# Reading a minibinder interface, side chain by side chain

The surface in question belongs to a TonB C-terminal domain-containing protein from Sphingomonadales. Helices and neighbouring strands form a patch of aromatic, aliphatic and charged side chains, which an 89-residue minibinder covers with its first and third helices.

Target sequence: MSRLAALLLMTGGFTAPAPPPQQTATIDWSSLPDLPYRAPPRLSRDMHDFAFREARSRSCPIADPNSGQWRMQVDIAVLVDGSGVVRVAVPRAIDCPTVEQYAAGLATAFAQNNLLPRESRTPQWYRTSLSFAWPQ

Starting binder: DEEDWLKKDKLYFFFNFFNQIDYYRDSNDKRFLPNDSDEFLELLDEVLKIGSKIYKMYVNGPYDGSELDSLLDQFIDLAIPLYKYLESQ

The predicted pose of the binder on its target:
Amino acid sequence: MSRLAALLLMTGGFTAPAPPPQQTATIDWSSLPDLPYRAPPRLSRDMHDFAFREARSRSCPIADPNSGQWRMQVDIAVLVDGSGVVRVAVPRAIDCPTVEQYAAGLATAFAQNNLLPRESRTPQWYRTSLSFAWPQ
Amino acid sequence: DEEDWLKKDKLYFFFNFFNQIDYYRDSNDKRFLPNDSDEFLELLDEVLKIGSKIYKMYVNGPYDGSELDSLLDQFIDLAIPLYKYLESQ
Repeated sequence: MSRLAALLLMTGGFTAPAPPPQQTATIDWSSLPDLPYRAPPRLSRDMHDFAFREARSRSCPIADPNSGQWRMQVDIAVLVDGSGVVRVAVPRAIDCPTVEQYAAGLATAFAQNNLLPRESRTPQWYRTSLSFAWPQ
Repeated sequence: DEEDWLKKDKLYFFFNFFNQIDYYRDSNDKRFLPNDSDEFLELLDEVLKIGSKIYKMYVNGPYDGSELDSLLDQFIDLAIPLYKYLESQ
């Protein structure tokens, strides 16, 4: 068995089924509950600047070229277990892989020790969004 | 300072993508098992090797900031085509 197949086939005993990343196209994003932040996060100027520079260097699509302002919103599906730990964050595909993954990483960090109590003891999927704009 | 902040931003990409690969591997999801692309297998191997080096460097600190930044750039450049391939499956 190839080393890659062993890596991808390694069974992980996790307690709840979770949609794989390729199911993102089939996720009904409007039906996901909002991620219940205790303190709503704010993007810093440096975070906006990084996203803009990555999008520009990778030639990502421009959402509103006529305004003279670059904008990009990334929807992120976040799997949170019963103890409030983020298990995985899957960004919605918007043809900008660098900003997609960056936004998912930020959403995970913003959720750390920052979620309101939830009633479910099983892992559950939530939705959050980050909106980047430049210049600020 | 601004250089330190830029490295931190690249680490957000790194940690999320690296964790995403681990999650898919642990979930035993057949849709993320490429069937026989040697090209994909080589790309994944290279991404994992660089990722492991970054992780060890970050966790074990202290580290050279220029070396970390260079490895993060390499990781991102390799991760993009891998991510696009996984999306196409």

Every structure and outcome here is computed, not measured. Each variant changes the binder and is compared with the reference, the best design so far.

## 1. R25V

Problem: Binder R25, in helix 1, has no steady target contact. Would R25V likely compromise the binder's hold?

Solution: Yes, the predicted hold weakens. Valine touches target L4, but the binder shifts, and the new contact apparently does not compensate.

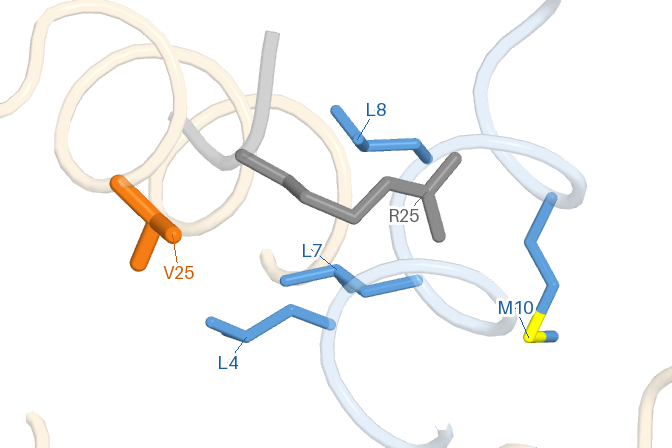
R25V near target L4, L7, L8 and M10, with the old side chain gray, the new one orange and target residues blue. These views use one predicted model apiece and draw its polar contacts as dashes; the text counts only contacts that most of the models share.

## 2. W5F and F17L

Problem: In helix 1, W5 hydrogen-bonds to target D46 and rests against D46 and M47, while F17 lies against target Q101. Is W5F with F17L deleterious to predicted binding?

Solution: Yes, severely. The pose moves, L17 still meets Q101, and F5 touches only D46. Phenylalanine lacks tryptophan's hydrogen-bond donor, but either change could be responsible.

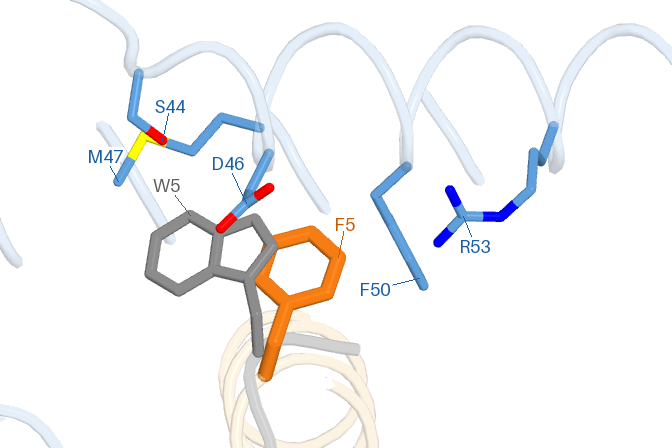
W5F beside target D46, M47, F50 and R53.

## 3. L86F

Problem: L86, in helix 3, makes no lasting target contact. What happens to binding with L86F?

Solution: Predicted binding gets weaker. The binder moves, and phenylalanine finds no steady partner either, so the contacts leave this loss unexplained.

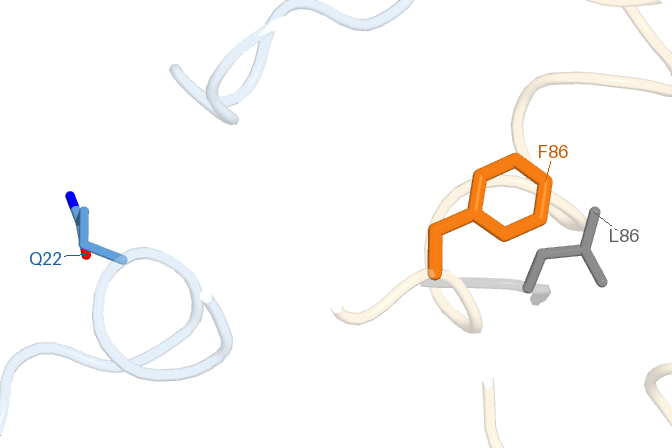
L86F near target Q22.

## 4. Y12F and R31T

Problem: Y12, in helix 1, covers target Y102, G105, L106 and A109, while loop residue R31 has no steady partner there. Is Y12F with R31T enhancing, neutral or detrimental to predicted affinity?

Solution: Strongly detrimental. No reliable binding arrangement emerges, so we cannot tell whether the missing hydroxyl or the altered loop matters more.

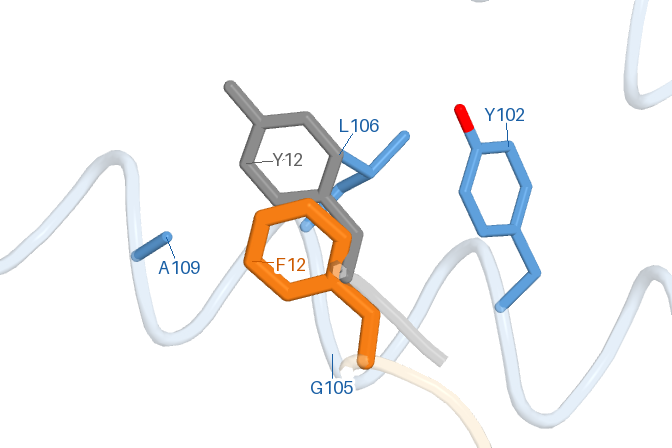
Y12F beside target Y102, G105, L106 and A109.

## 5. D45E and I76V

Problem: D45, in helix 2, has no stable target contact, and I76, in helix 3, only grazes target R58 and T98. Which binds more strongly, the reference or the variant with D45E and I76V?

Solution: The reference, by a wide predicted margin. The variant cannot be placed with confidence, which the original contacts do not explain.

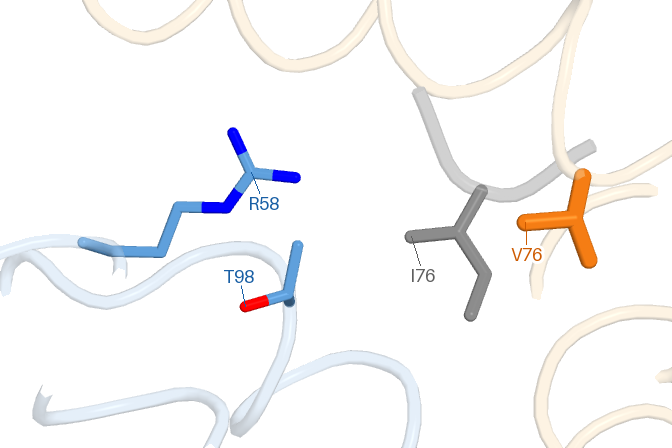
I76V near target R58 and T98.

## 6. D9H

Problem: D9, in helix 1, sits against target F50 and Y102 and hydrogen-bonds to Y102. Would D9H likely loosen the hold?

Solution: Unlikely; the predicted hold tightens, and this becomes the reference. Histidine keeps those contacts, reaches target M47 and hydrogen-bonds to target D46. As the pose adjusts, binder W5 gains target D49 and F50, and binder L6 also meets F50. A ring that can donate a hydrogen bond probably suits this aromatic, acid-edged site better than a carboxylate.

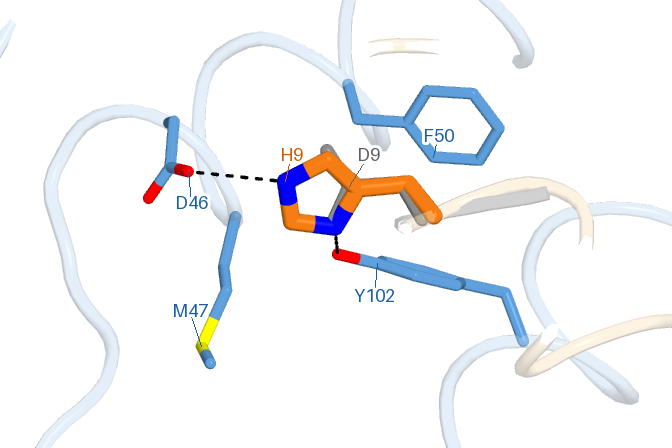
D9H among target D46, M47, F50 and Y102.

## 7. D77E and E87Q

Problem: In helix 3, D77 forms a salt bridge with target R58, and E87 sits near the like charge of target E100. Is D77E with E87Q deleterious?

Solution: No, it is predicted to be advantageous, and both changes join the reference. E77 keeps the bridge, Q87 hydrogen-bonds to E100, and the backbone of binder Q89 bonds to target Q23. Relief of charge repulsion is a plausible reason, though neither change is tested alone.

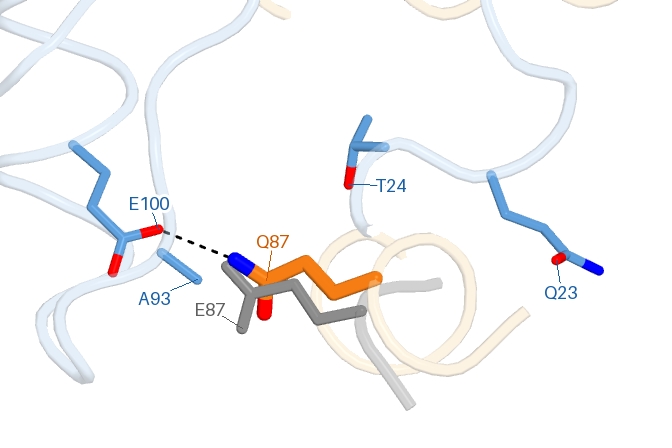
E87Q near target Q23, T24, A93 and E100.

## 8. W5F

Problem: W5 now leans on target D46 and F50. What happens with W5F alone?

Solution: Predicted binding is roughly unchanged, so W5 stays. Phenylalanine keeps both contacts, suggesting the smaller ring suffices here. Binder Y23 gains target P21, while binder Q89 loses its bond to target Q23. This casts some suspicion on F17L in variant 2, although that had a different reference.

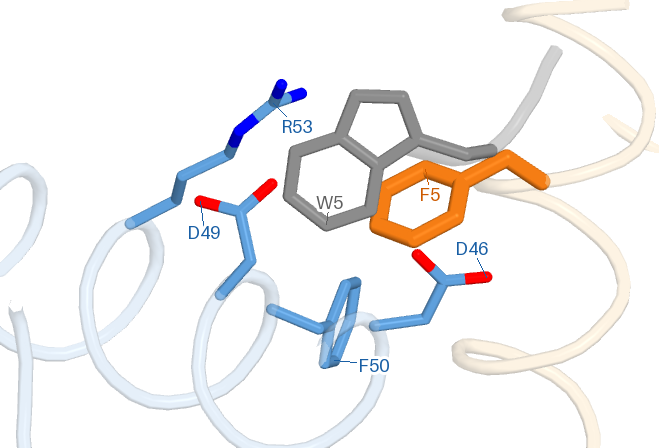
W5F beside target D46, D49, F50 and R53.

## 9. F17I and Y23D

Problem: F17 meets target Q101 through packing and a backbone hydrogen bond. Y23, further along helix 1, covers target strand residues L79 and V88. How would you classify F17I with Y23D?

Solution: Highly detrimental to predicted affinity. I17 preserves both interactions, but D23 has no steady partner, and binder Q20, Y83 and Q89 also lose contacts. Putting a charge at a hydrophobic patch is the likelier culprit, though the pairing leaves doubt.

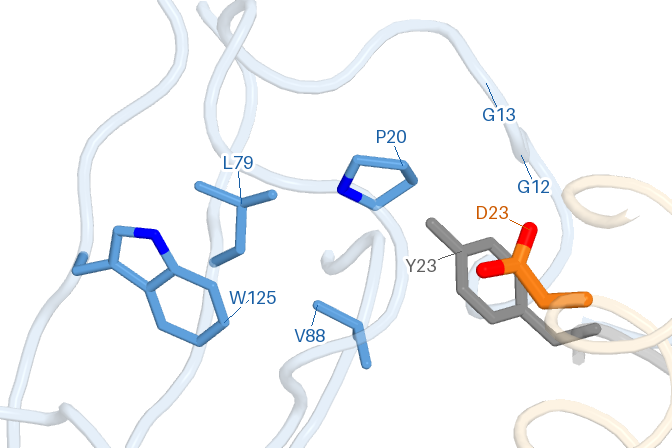
Y23D near target P20, L79, V88 and W125.

## 10. F17T

Problem: F17's partner is target Q101. Which ranks higher for predicted binding, F17T or the reference?

Solution: Neither; they look equivalent, and F17 stays. In a shifted pose, threonine hydrogen-bonds to Q101, perhaps offsetting the lost ring packing.

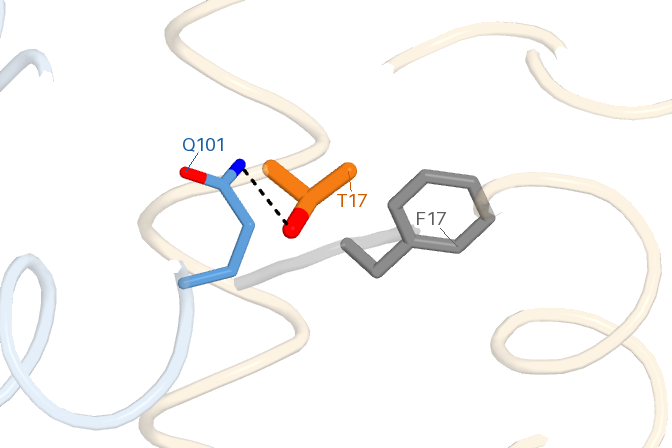
F17T beside target Q101.

## 11. Y23W and L86N

Problem: Y23 rests on target L79 and V88, and L86 now brushes target Q23. Would Y23W with L86N likely compromise the hold?

Solution: Yes, the modelled hold weakens. Tryptophan keeps both partners, but N86 has none, the binder shifts, and its Q89 loses the bond to target Q23. Either the bulkier ring or the lost leucine might be to blame.

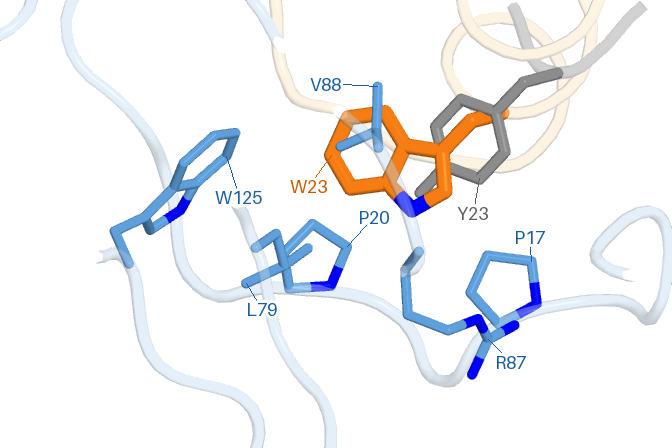
Y23W near target L79, R87, V88 and W125.

## 12. L33S and Y83K

Problem: Loop residue L33 has no steady target contact. Y83, in helix 3, lies against target P97, E100 and Q101 and hydrogen-bonds to E100. Is L33S with Y83K deleterious?

Solution: Yes, predicted binding falls sharply. Neither new residue engages the target, the pose moves, and binder N16, K84 and Q89 lose contacts. Lysine probably cannot replace the broad ring, despite the acid nearby, though L33S may contribute.

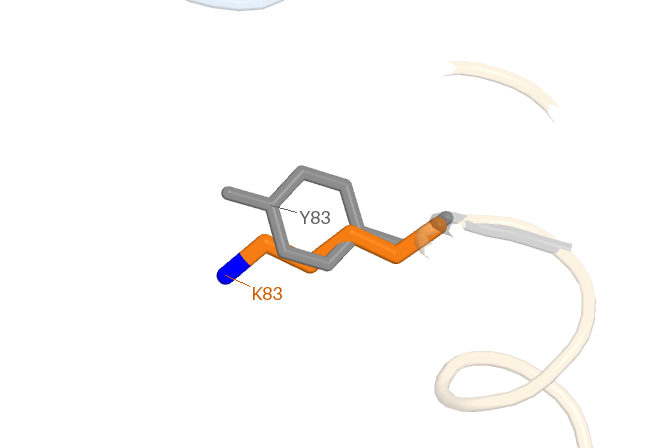
Y83K, with the old binder laid onto the new pose and no target residue close enough to draw.

## 13. L33I

Problem: L33 has no regular partner on the target. What happens with L33I?

Solution: Nothing really; predicted binding is about the same, and L33 stays. Isoleucine finds no partner either, as seems reasonable for a similar side chain in this loop.

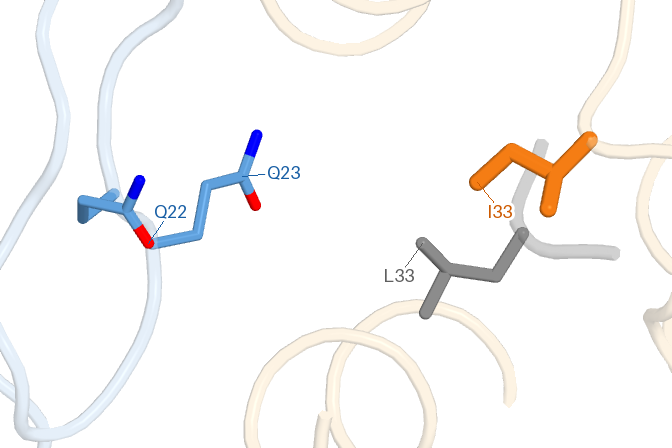
L33I near target Q22 and Q23.

## 14. N16Y and E77S

Problem: N16, in helix 1, hydrogen-bonds to target Q101 and the A89 backbone while nestling against A104 and G105. Binder E77 pairs with target R58. How would you classify N16Y with E77S?

Solution: Severely detrimental in the prediction, with no dependable pose. Tyrosine may be too large for asparagine's niche, and serine cannot form a salt bridge, but their effects cannot be separated.

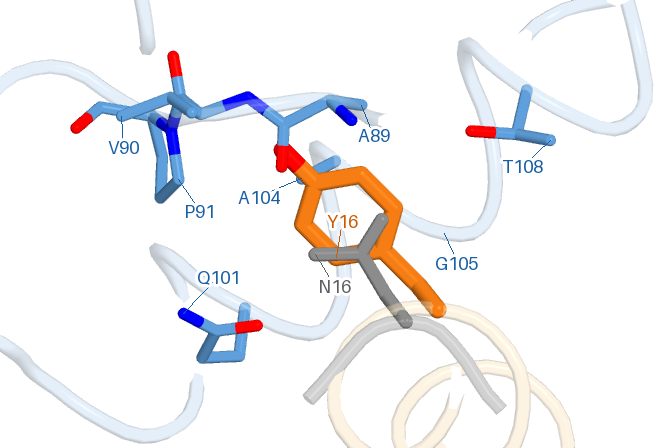
N16Y, laid onto the earlier design's pose, among target A89, Q101, A104 and G105.

## 15. F13W

Problem: F13, in helix 1, contacts target T98 and Q101. Which is predicted to bind more strongly, F13W or the reference?

Solution: The reference. Tryptophan adds contact with target Y102 and a hydrogen bond to the T98 backbone, and binder Q20 bonds to the target A89 backbone. However, binder E2 loses its salt bridge with target R53. The larger ring may be accommodated at a cost elsewhere.

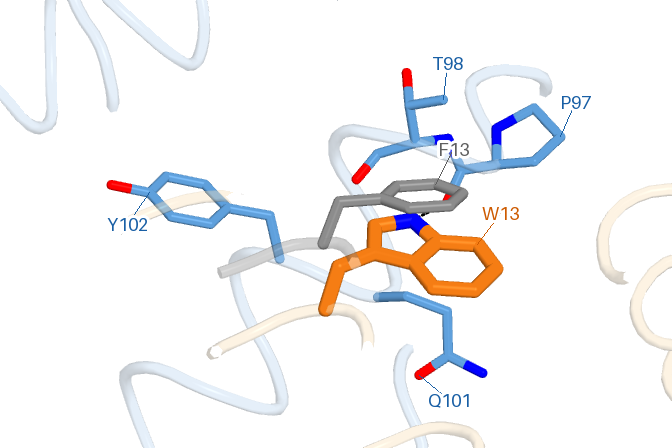
F13W beside target P97, T98, Q101 and Y102.

## 16. Q89F

Problem: The binder's terminal Q89 touches target Q23 and hydrogen-bonds to it through the backbone. Would Q89F likely weaken the hold?

Solution: Unlikely; the predicted hold stays about the same, and Q89 is kept. Phenylalanine makes no lasting contact, suggesting this link contributes little.

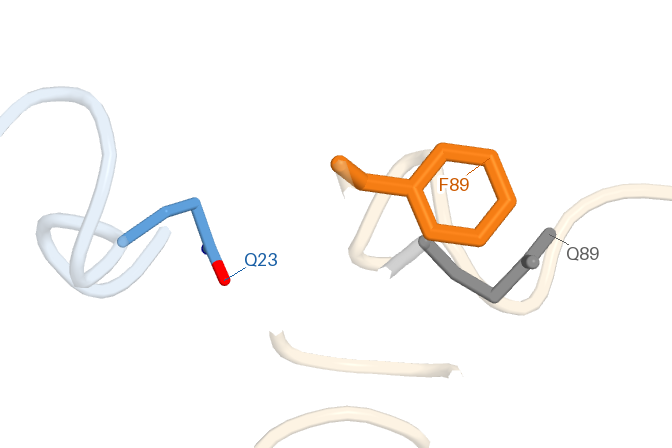
Q89F near target Q23.

## 17. Y12F

Problem: Y12 spans target Y102, G105, L106 and A109. Is Y12F alone deleterious?

Solution: No, it is predicted to be neutral, and Y12 stays. The pose shifts and binder Q89 loses its bond to target Q23, but phenylalanine keeps the same partners, so the hydroxyl seems dispensable. That points toward R31T in variant 4, though the reference has since changed.

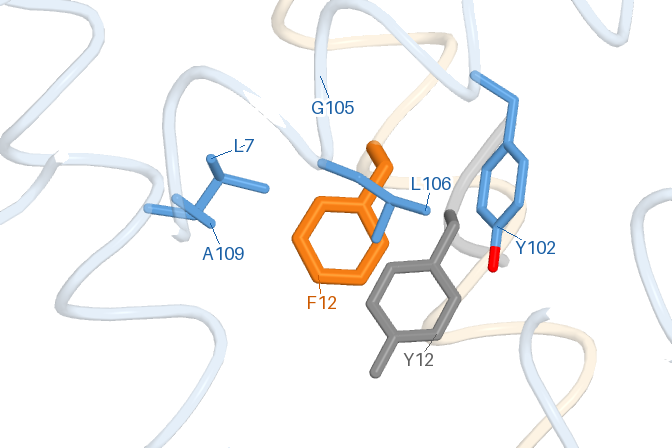
Y12F beside target Y102, G105, L106 and A109.

## 18. F13I and N28L

Problem: F13 sits against target T98 and Q101, while loop residue N28 has no steady target contact. What happens with F13I and N28L?

Solution: Predicted binding improves, and both changes are kept. In a shifted pose, I13 meets target F50, T98 and Y102, binder K10 leaves F50, and L28 has no steady partner. A compact, branched side chain may fit better at position 13, but N28L could share the credit.

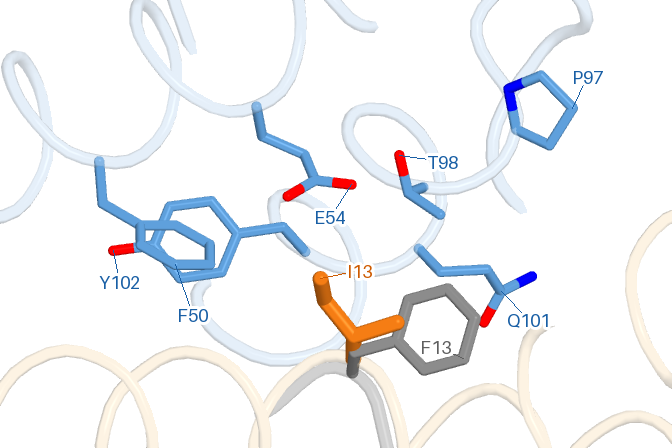
F13I among target F50, T98, Q101 and Y102.

## What this target wants

The best design carries D9H, F13I, N28L, D77E and E87Q. Its modelled interface is confident, and its predicted binding is far better than the starting design's.

Final binder: DEEDWLKKHKLYIFFNFFNQIDYYRDSLDKRFLPNDSDEFLELLDEVLKIGSKIYKMYVNGPYDGSELDSLLDQFIELAIPLYKYLQSQ

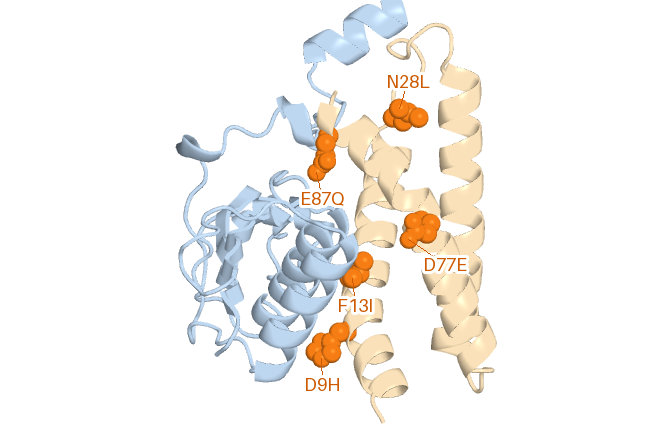
The final complex, with the target pale blue, the binder pale orange and the changed side chains as orange spheres.

Along binder helix 1, the predictions favor aromatic rings at 5 and 12, histidine at 9 and a compact hydrophobe at 13, together covering the region around target F50 and Y102. Histidine has the clearest support, as an improvement made alone. The favored design also keeps N16 and Q20 bonded to target Q101, and Y23 over target L79 and V88. Binder position 17 accepts phenylalanine or threonine.

Along helix 3, they favor an acid at 77 facing target R58, tyrosine at 83 against target P97 and E100, and a neutral amide at 87 beside E100.

The predictions discourage valine at 25 and extra bulk at 13 or 86. With less certainty, since these changes come in pairs, they also discourage a large ring at 16 and charged replacements for Y23 or Y83. Even binder positions without steady target contacts deserve care, since changing them can weaken predicted binding.